The target was a flavodoxin-like domain-containing protein from the archaeal order Methanomicrobiales, possibly represented by just one domain. The binding site ran along a largely hydrophobic helix and onto neighboring strands and loops. The binder was a 63-residue minibinder with three helices. Every structure and binding effect described here was computed, not measured.

Target sequence: MKSIIIYHSHSGVTRRVAEKIGEELSGDPIEVTPEKEYSSLMVVPKGCFRAMKGLADKVRPEKIDVTGYDMVIIASPVWAGKPTPVINGAIESLTGCQGKKSYGILTCKSAQSGNEALVPFIARMKEKGLVISNTAVLDRNTSTDNAAIDTIVADIKSAWNNL

Starting binder sequence: VSPAMLASARAIIEDYFKKLDEAGPESEEVDAIHEQLLKELIKEFNGKEDDLVADLEDVYMGN

The two are predicted to dock like this:
Amino acid sequence: MKSIIIYHSHSGVTRRVAEKIGEELSGDPIEVTPEKEYSSLMVVPKGCFRAMKGLADKVRPEKIDVTGYDMVIIASPVWAGKPTPVINGAIESLTGCQGKKSYGILTCKSAQSGNEALVPFIARMKEKGLVISNTAVLDRNTSTDNAAIDTIVADIKSAWNNL
Amino acid sequence: VSPAMLASARAIIEDYFKKLDEAGPESEEVDAIHEQLLKELIKEFNGKEDDLVADLEDVYMGN
């Protein structure tokens, strides 16, 4: 299975999760960043407002071609109960993704906020043409728990093997 | 920051959200509204910006 792990990380928590999954799958982790950087003082008000509105940032890399991958893994933190504008932009930048198998991962402070954010996260992935095998929410406790991450990796492998 | 300062910052940010909602996210006024908020936060929280950011991130962001 050839996998790509497309992620946005602000504090480094999502990066750690994405890099560990990439290591365990021998996949390709790709960090996405906003083209116009948020200032530290404005990241909460501007970033959270944009997240609440479901807006998508222009991102770097500007396009991500997934034609050569079997599994597209997308990971994001949760801002104000929503996926980040950065990961929204990453999904919009995908090419070669129609009908591709995918897996969605959200990192959050609480499982409640992660479960709420899954709704628009899944909707955007589906609108882009991804076939979502499963999703996972990692809260404050489970996002640093290697056993929880190993369970996600096993679920990704199972979803691929049981096509 | 203190609980009172955090409550004040949240009130300022919530008013900013209302202004952006009224203007619309694609409005030509959006840049001016961002600039007004930045000036207000600098004025009210000078010397405490890093602590304020950390506390706001804890309130509004998952990680």

At the outset, binder helix 1 lay against target P45, F49 and M52, helix 2 against target L41 and M42, and helix 3 against target L41 and V44. The binder's C-terminal tail lay near target W79. Each design was made from the running best and compared with it, and substitutions always refer to the binder.

## Design 1: G62L

G62L, in the tail, was predicted to strengthen binding greatly. Glycine, with no side chain, had only grazed target K109. Leucine settled among target H10, V43, V44, C48 and W79, while binder M61 gave up V43 and V44, packed against K109 and formed a backbone hydrogen bond with A80. The leucine probably anchored the tail by filling this mostly nonpolar pocket. This design became the running best.

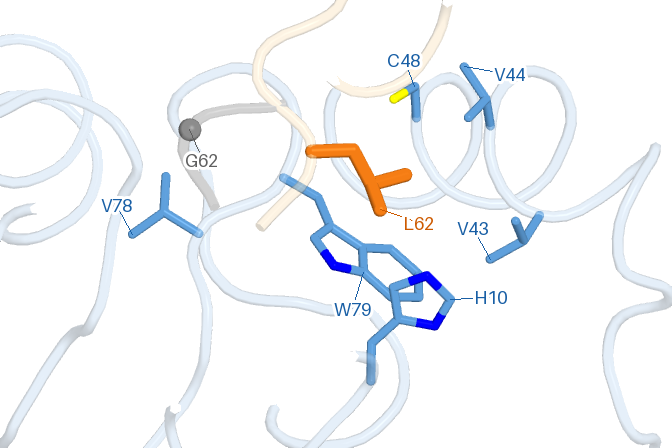
G62L beside target H10, V43, V44, C48, V78 and W79, with the old binder laid onto the new pose; in close-ups the old side chain is gray, the new one orange and target residues blue. These views use one predicted model apiece and draw its polar contacts as dashes; some don't hold up in repeat predictions, and the text doesn't count them.

## Design 2: H34M and L37A

With H34M and L37A in helix 2, predicted affinity fell sharply. Methionine kept the histidine's contacts with target M42 and K46. Alanine, however, hardly reached M42, whereas leucine had covered both M42 and P45. Lost hydrophobic packing was a plausible cause, though neither substitution was tested alone. Both were discarded.

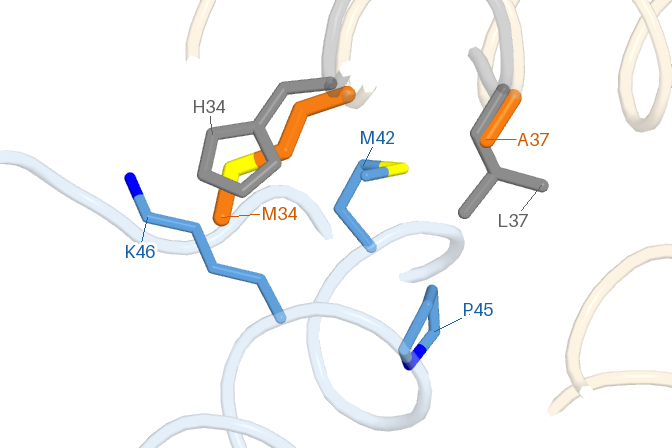
H34M and L37A near target M42, P45 and K46.

## Design 3: L41I and N63M

L41I in helix 2 and N63M at the C-terminus left predicted affinity about unchanged. Isoleucine packed against the target's own L41, which the binder's leucine had only brushed. Methionine kept the backbone hydrogen bonds to target V78 and W79, but exchanged the asparagine's hydrogen bonds with T107 for wider packing that took in V13, P77 and R140. The gains and losses may have canceled, and the running best stayed in place.

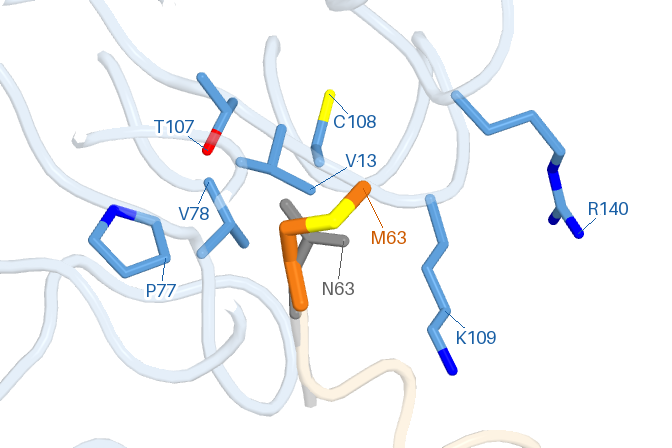
N63M among target V13, P77, V78, T107, C108, K109 and R140.

## Design 4: H34S and L56I

Combining H34S in helix 2 with L56I in helix 3 was predicted to be very harmful. The complex could not be modelled with confidence, so the new contacts were unknown. Histidine had rested on target M42 and K46, and leucine on V44. Serine is much shorter than histidine, and the β-branched isoleucine suits helices less well than leucine, so either could have contributed. Neither was kept.

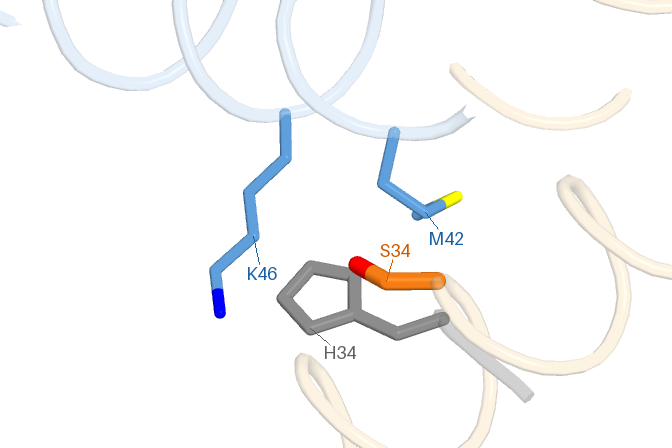
H34S near target M42 and K46, with the variant laid onto the earlier design's pose.

## Design 5: E26D and M61Q

E26D, in the loop after helix 1, and M61Q, in the tail, were together predicted to stabilize the complex. Position 26 had no steady target contact before or after. Glutamine preserved the backbone hydrogen bond with target A80 and replaced the methionine's packing on K109 with a hydrogen bond to S110. With L62 occupying the pocket, a polar neighbor may have suited the rim better, although the pairing left the credit uncertain. Both were carried forward.

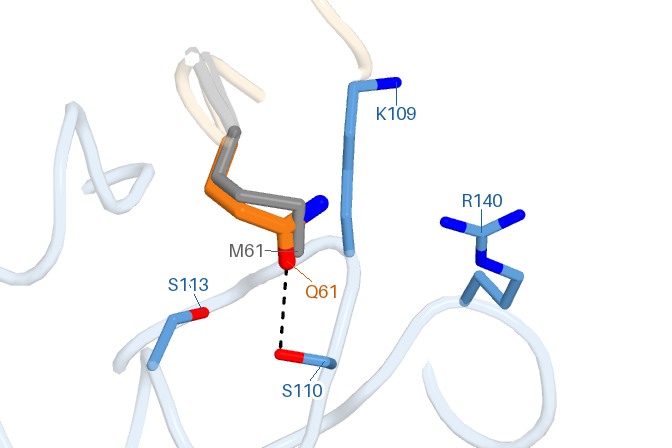
M61Q beside target K109, S110, S113 and R140.

## Design 6: S8E and L41A

Predicted affinity rose with S8E in helix 1 and L41A in helix 2. Neither new side chain touched the target steadily, and the old leucine had barely done so. The differences appeared elsewhere: binder P25 met target L55, D26 formed a salt bridge with R50, and D31 packed against K46. Meanwhile, binder H34 and L37 left target M42, and H34 also left K46. This suggested that the binder had shifted its seating, though the contacts did not reveal which substitution was responsible. The design became the running best.

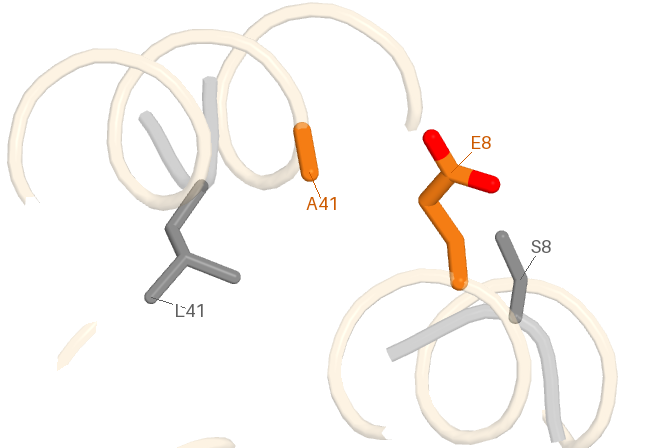
L41A and S8E, with the old binder laid onto the new pose and no target residue close enough to be drawn.

## Design 7: F17Y

F17Y, in helix 1, was predicted to weaken binding severely. Tyrosine retained the phenylalanine's packing on target P45, F49 and M52 and even added a hydrogen bond to the backbone of P45, so the contacts alone did not explain the result. Possibly the hydroxyl crowded this nonpolar patch, or cost more to strip of water than its bond repaid. F17 was retained.

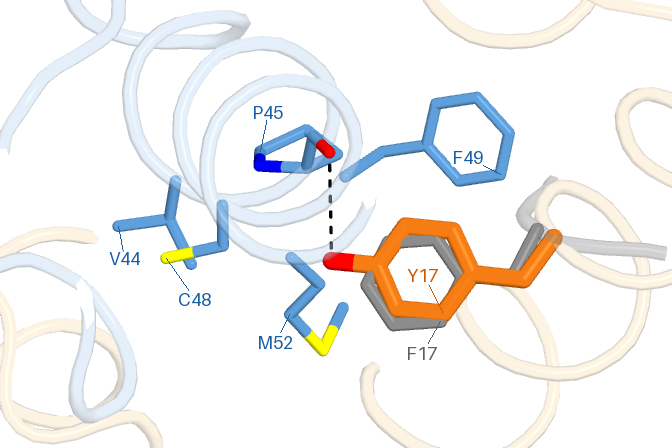
F17Y against target V44, P45, C48, F49 and M52.

## Design 8: I42A and D58G

I42A in helix 2 and D58G in helix 3 were predicted to destabilize the complex substantially. Alanine lost the isoleucine's contact with target L41, and glycine lost the aspartate's salt bridges with K109 and R140. The salt bridges from binder D26 and D31 to target R50 and K46 also disappeared. Lost packing, lost charge pairing and glycine's tendency to loosen helices could all have played a part. The pair was dropped.

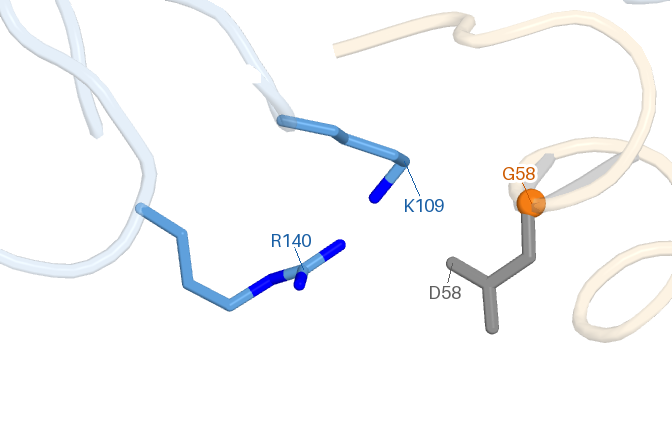
D58G near target K109 and R140.

## Design 9: F17L and E57L

A steep fall in predicted affinity followed F17L in helix 1 and E57L in helix 3. L17 reached only target F49, giving up P45 and M52, while L57 traded the glutamate's hydrogen bond with H10 for packing on V44. Leucine seemed too small to replace the aromatic ring, but the lost hydrogen bond may have mattered as well. The running best was unchanged.

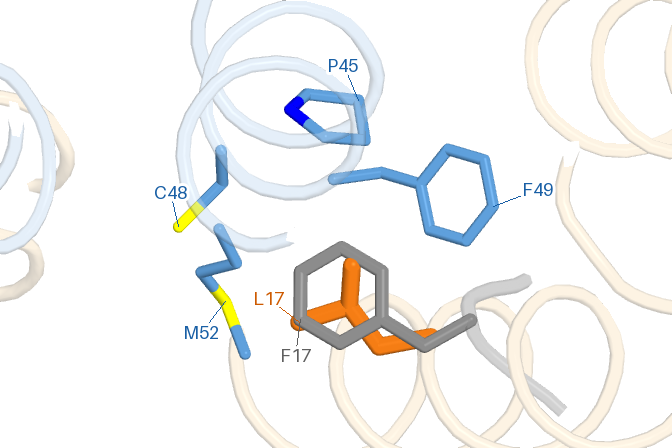
F17L beside target P45, C48, F49 and M52.

## Design 10: F17E and E49P

F17E in helix 1 together with E49P in helix 3 was predicted to be highly harmful, and no reliable pose emerged. The first put a charge where phenylalanine had covered target P45, F49 and M52. The second removed a glutamate that had hydrogen-bonded to target S40 and packed on L41, introducing a backbone-constraining proline. Either could have disrupted the interface, and neither was adopted.

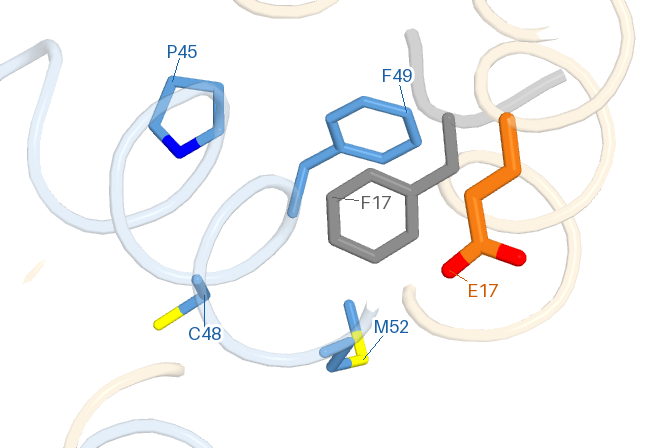
F17E with target P45, C48, F49 and M52.

## Design 11: D31E

Lengthening an acidic side chain in helix 2 with D31E was predicted to weaken binding considerably. Aspartate had packed against target K46 and formed a salt bridge with it, whereas glutamate merely grazed K36. The binder's P25 and D26 also lost target L55 and R50, while H34 and L37 returned to M42. The charge was the same, so side-chain reach probably mattered for holding the seating seen in design 6. D31 stayed.

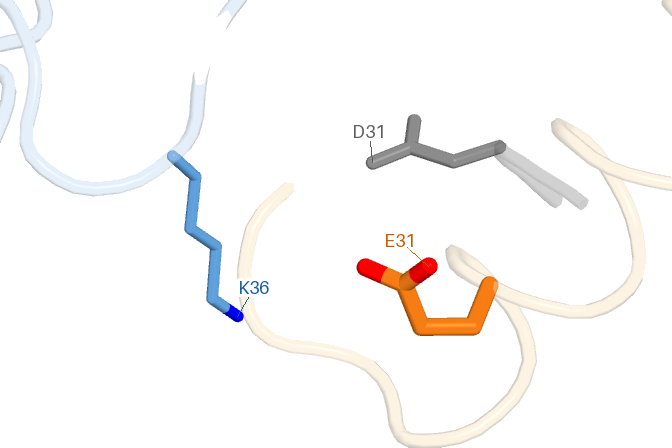
D31E near target K36, with the old binder laid onto the new pose.

## Design 12: Y16K

Y16K, in helix 1, was predicted to destabilize the complex markedly. The tyrosine had lain across target M42, P45 and K46, but lysine found no steady partner. A flexible, charged chain was presumably a poor replacement for a broad ring, especially near the positive charge of target K46. The substitution was set aside.

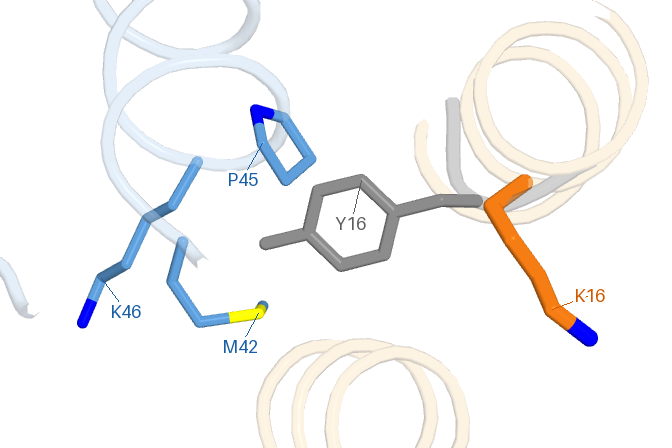
Y16K near target M42, P45 and K46.

## Design 13: L56Y and Q61I

For L56Y in helix 3 and Q61I in the tail, predicted affinity dropped a long way, and the binder could not be placed confidently. Leucine had packed on target V44, and glutamine had hydrogen-bonded to S110 and, through its backbone, to A80. Tyrosine may have been too bulky, and isoleucine has no polar group to offer S110, but without a pose these remained conjectures. Both were rejected.

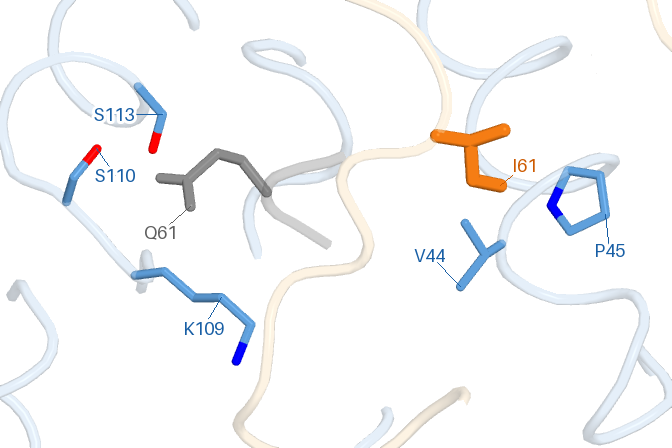
Q61I near target V44, P45, K109, S110 and S113, with the variant laid onto the earlier design's pose.

## Design 14: D21G and E57L

The combination of D21G in helix 1 and E57L in helix 3 was predicted to be strongly harmful. Glycine lost the salt bridge with target K53 and most of the contact with F49. As in design 9, L57 packed on V44 in place of bonding to H10. Here binder L62 also lost H10, and Y60 lost its backbone bond with A80. The recurrence cast suspicion on E57L, but it was never tested by itself. Neither substitution was kept.

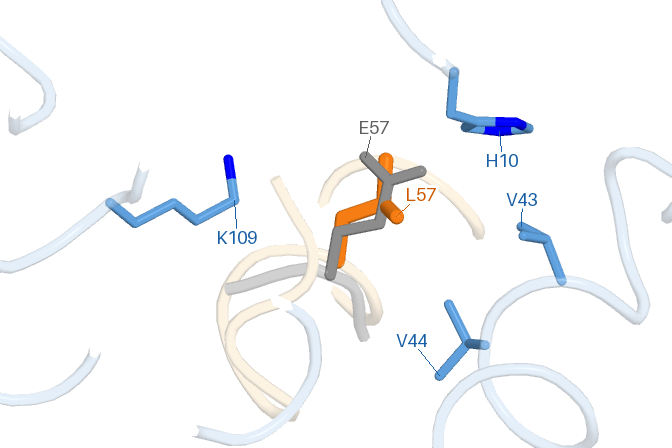
E57L beside target H10, V43, V44 and K109.

## Design 15: E49R and L62F

E49R in helix 3 and L62F in the tail were predicted to weaken binding greatly. Arginine maintained the contacts with target S40 and L41, and phenylalanine kept the leucine's pocket contacts while adding V43 and G47. Farther away, binder P25, D26 and D31 lost contacts gained in design 6. The local contacts did not account for the outcome, though a larger ring or a reversed charge might have displaced the binder. The running best stood.

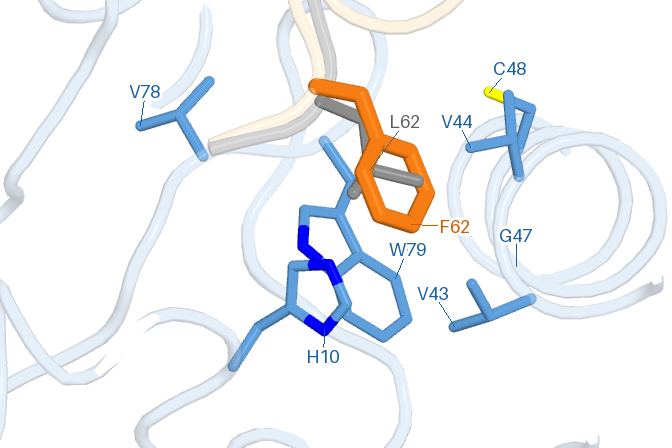
L62F among target H10, V43, V44, G47, C48, V78 and W79.

## Design 16: I13L and L62S

Predicted affinity fell heavily with I13L in helix 1 and L62S in the tail. L13 packed on target P45 as isoleucine had. Serine held only W79, losing H10, V44 and C48. Leaving the pocket largely empty was the likelier cause, consistent with design 1, although I13L could not be excluded. Both were discarded.

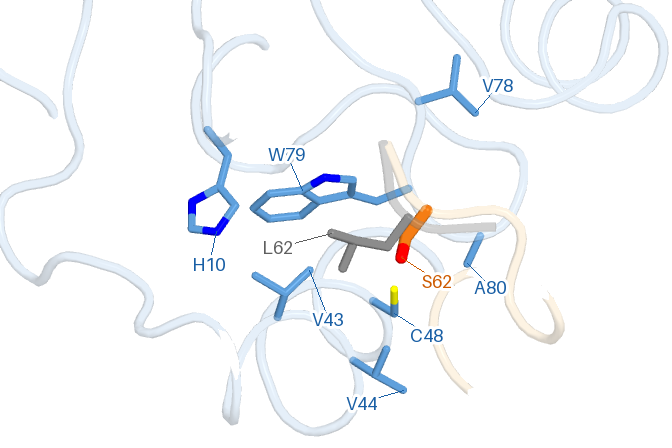
L62S among target H10, V43, V44, C48, V78, W79 and A80.

## Design 17: E35D

Shortening an acidic side chain in helix 2 with E35D was predicted to be very harmful. Glutamate had hydrogen-bonded to target S39 and packed on M42, and aspartate apparently could not reach either. As with D31E, binder contacts with target L55 and R50 vanished while H34 and L37 returned to M42, suggesting a slip toward the earlier seating. E35 was retained.

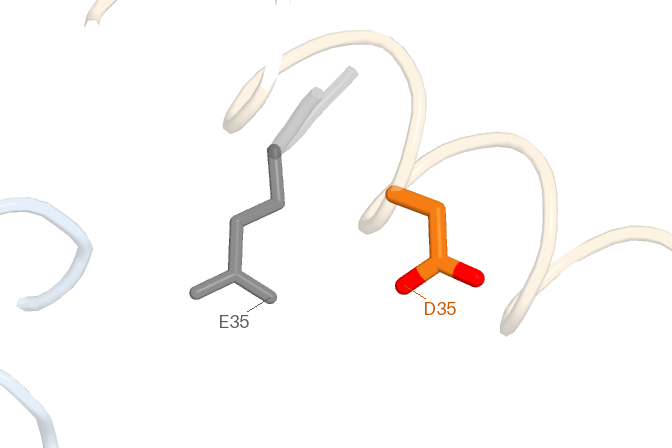
E35D, with the old binder laid onto the new pose and no target residue close enough to be drawn.

## The overall best

Design 6 was the overall best, carrying S8E, E26D, L41A, M61Q and G62L. It was predicted to bind far more strongly than the starting binder, with a confidently modelled interface.

Final binder sequence: VSPAMLAEARAIIEDYFKKLDEAGPDSEEVDAIHEQLLKEAIKEFNGKEDDLVADLEDVYQLN

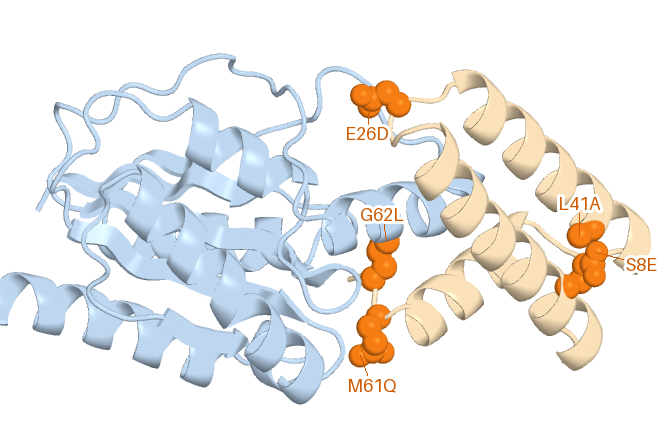
The whole final complex, with the target pale blue, the binder pale orange and side chains that differ from the start as orange spheres.

The predictions favored a binder with well-fitted hydrophobic anchors: leucine at 62 in the pocket lined by target H10, V44, C48 and W79, phenylalanine at 17 on P45, F49 and M52, and tyrosine at 16 across M42, P45 and K46. Around these, they favored acidic side chains of the right length, with aspartate at 31 for target K46 and glutamate at 35 for S39.

Support was less direct for binder D21, D26 and D58 facing the target's basic residues, E57 and Q61 bonding to H10 and S110, and I42 and L56 packing on L41 and V44, because these were only changed in pairs. The predictions argued against shrinking the anchors, adding polarity at 17, placing glycine or proline at helical contact positions, and assuming that an extra contact or a conservative substitution would be harmless.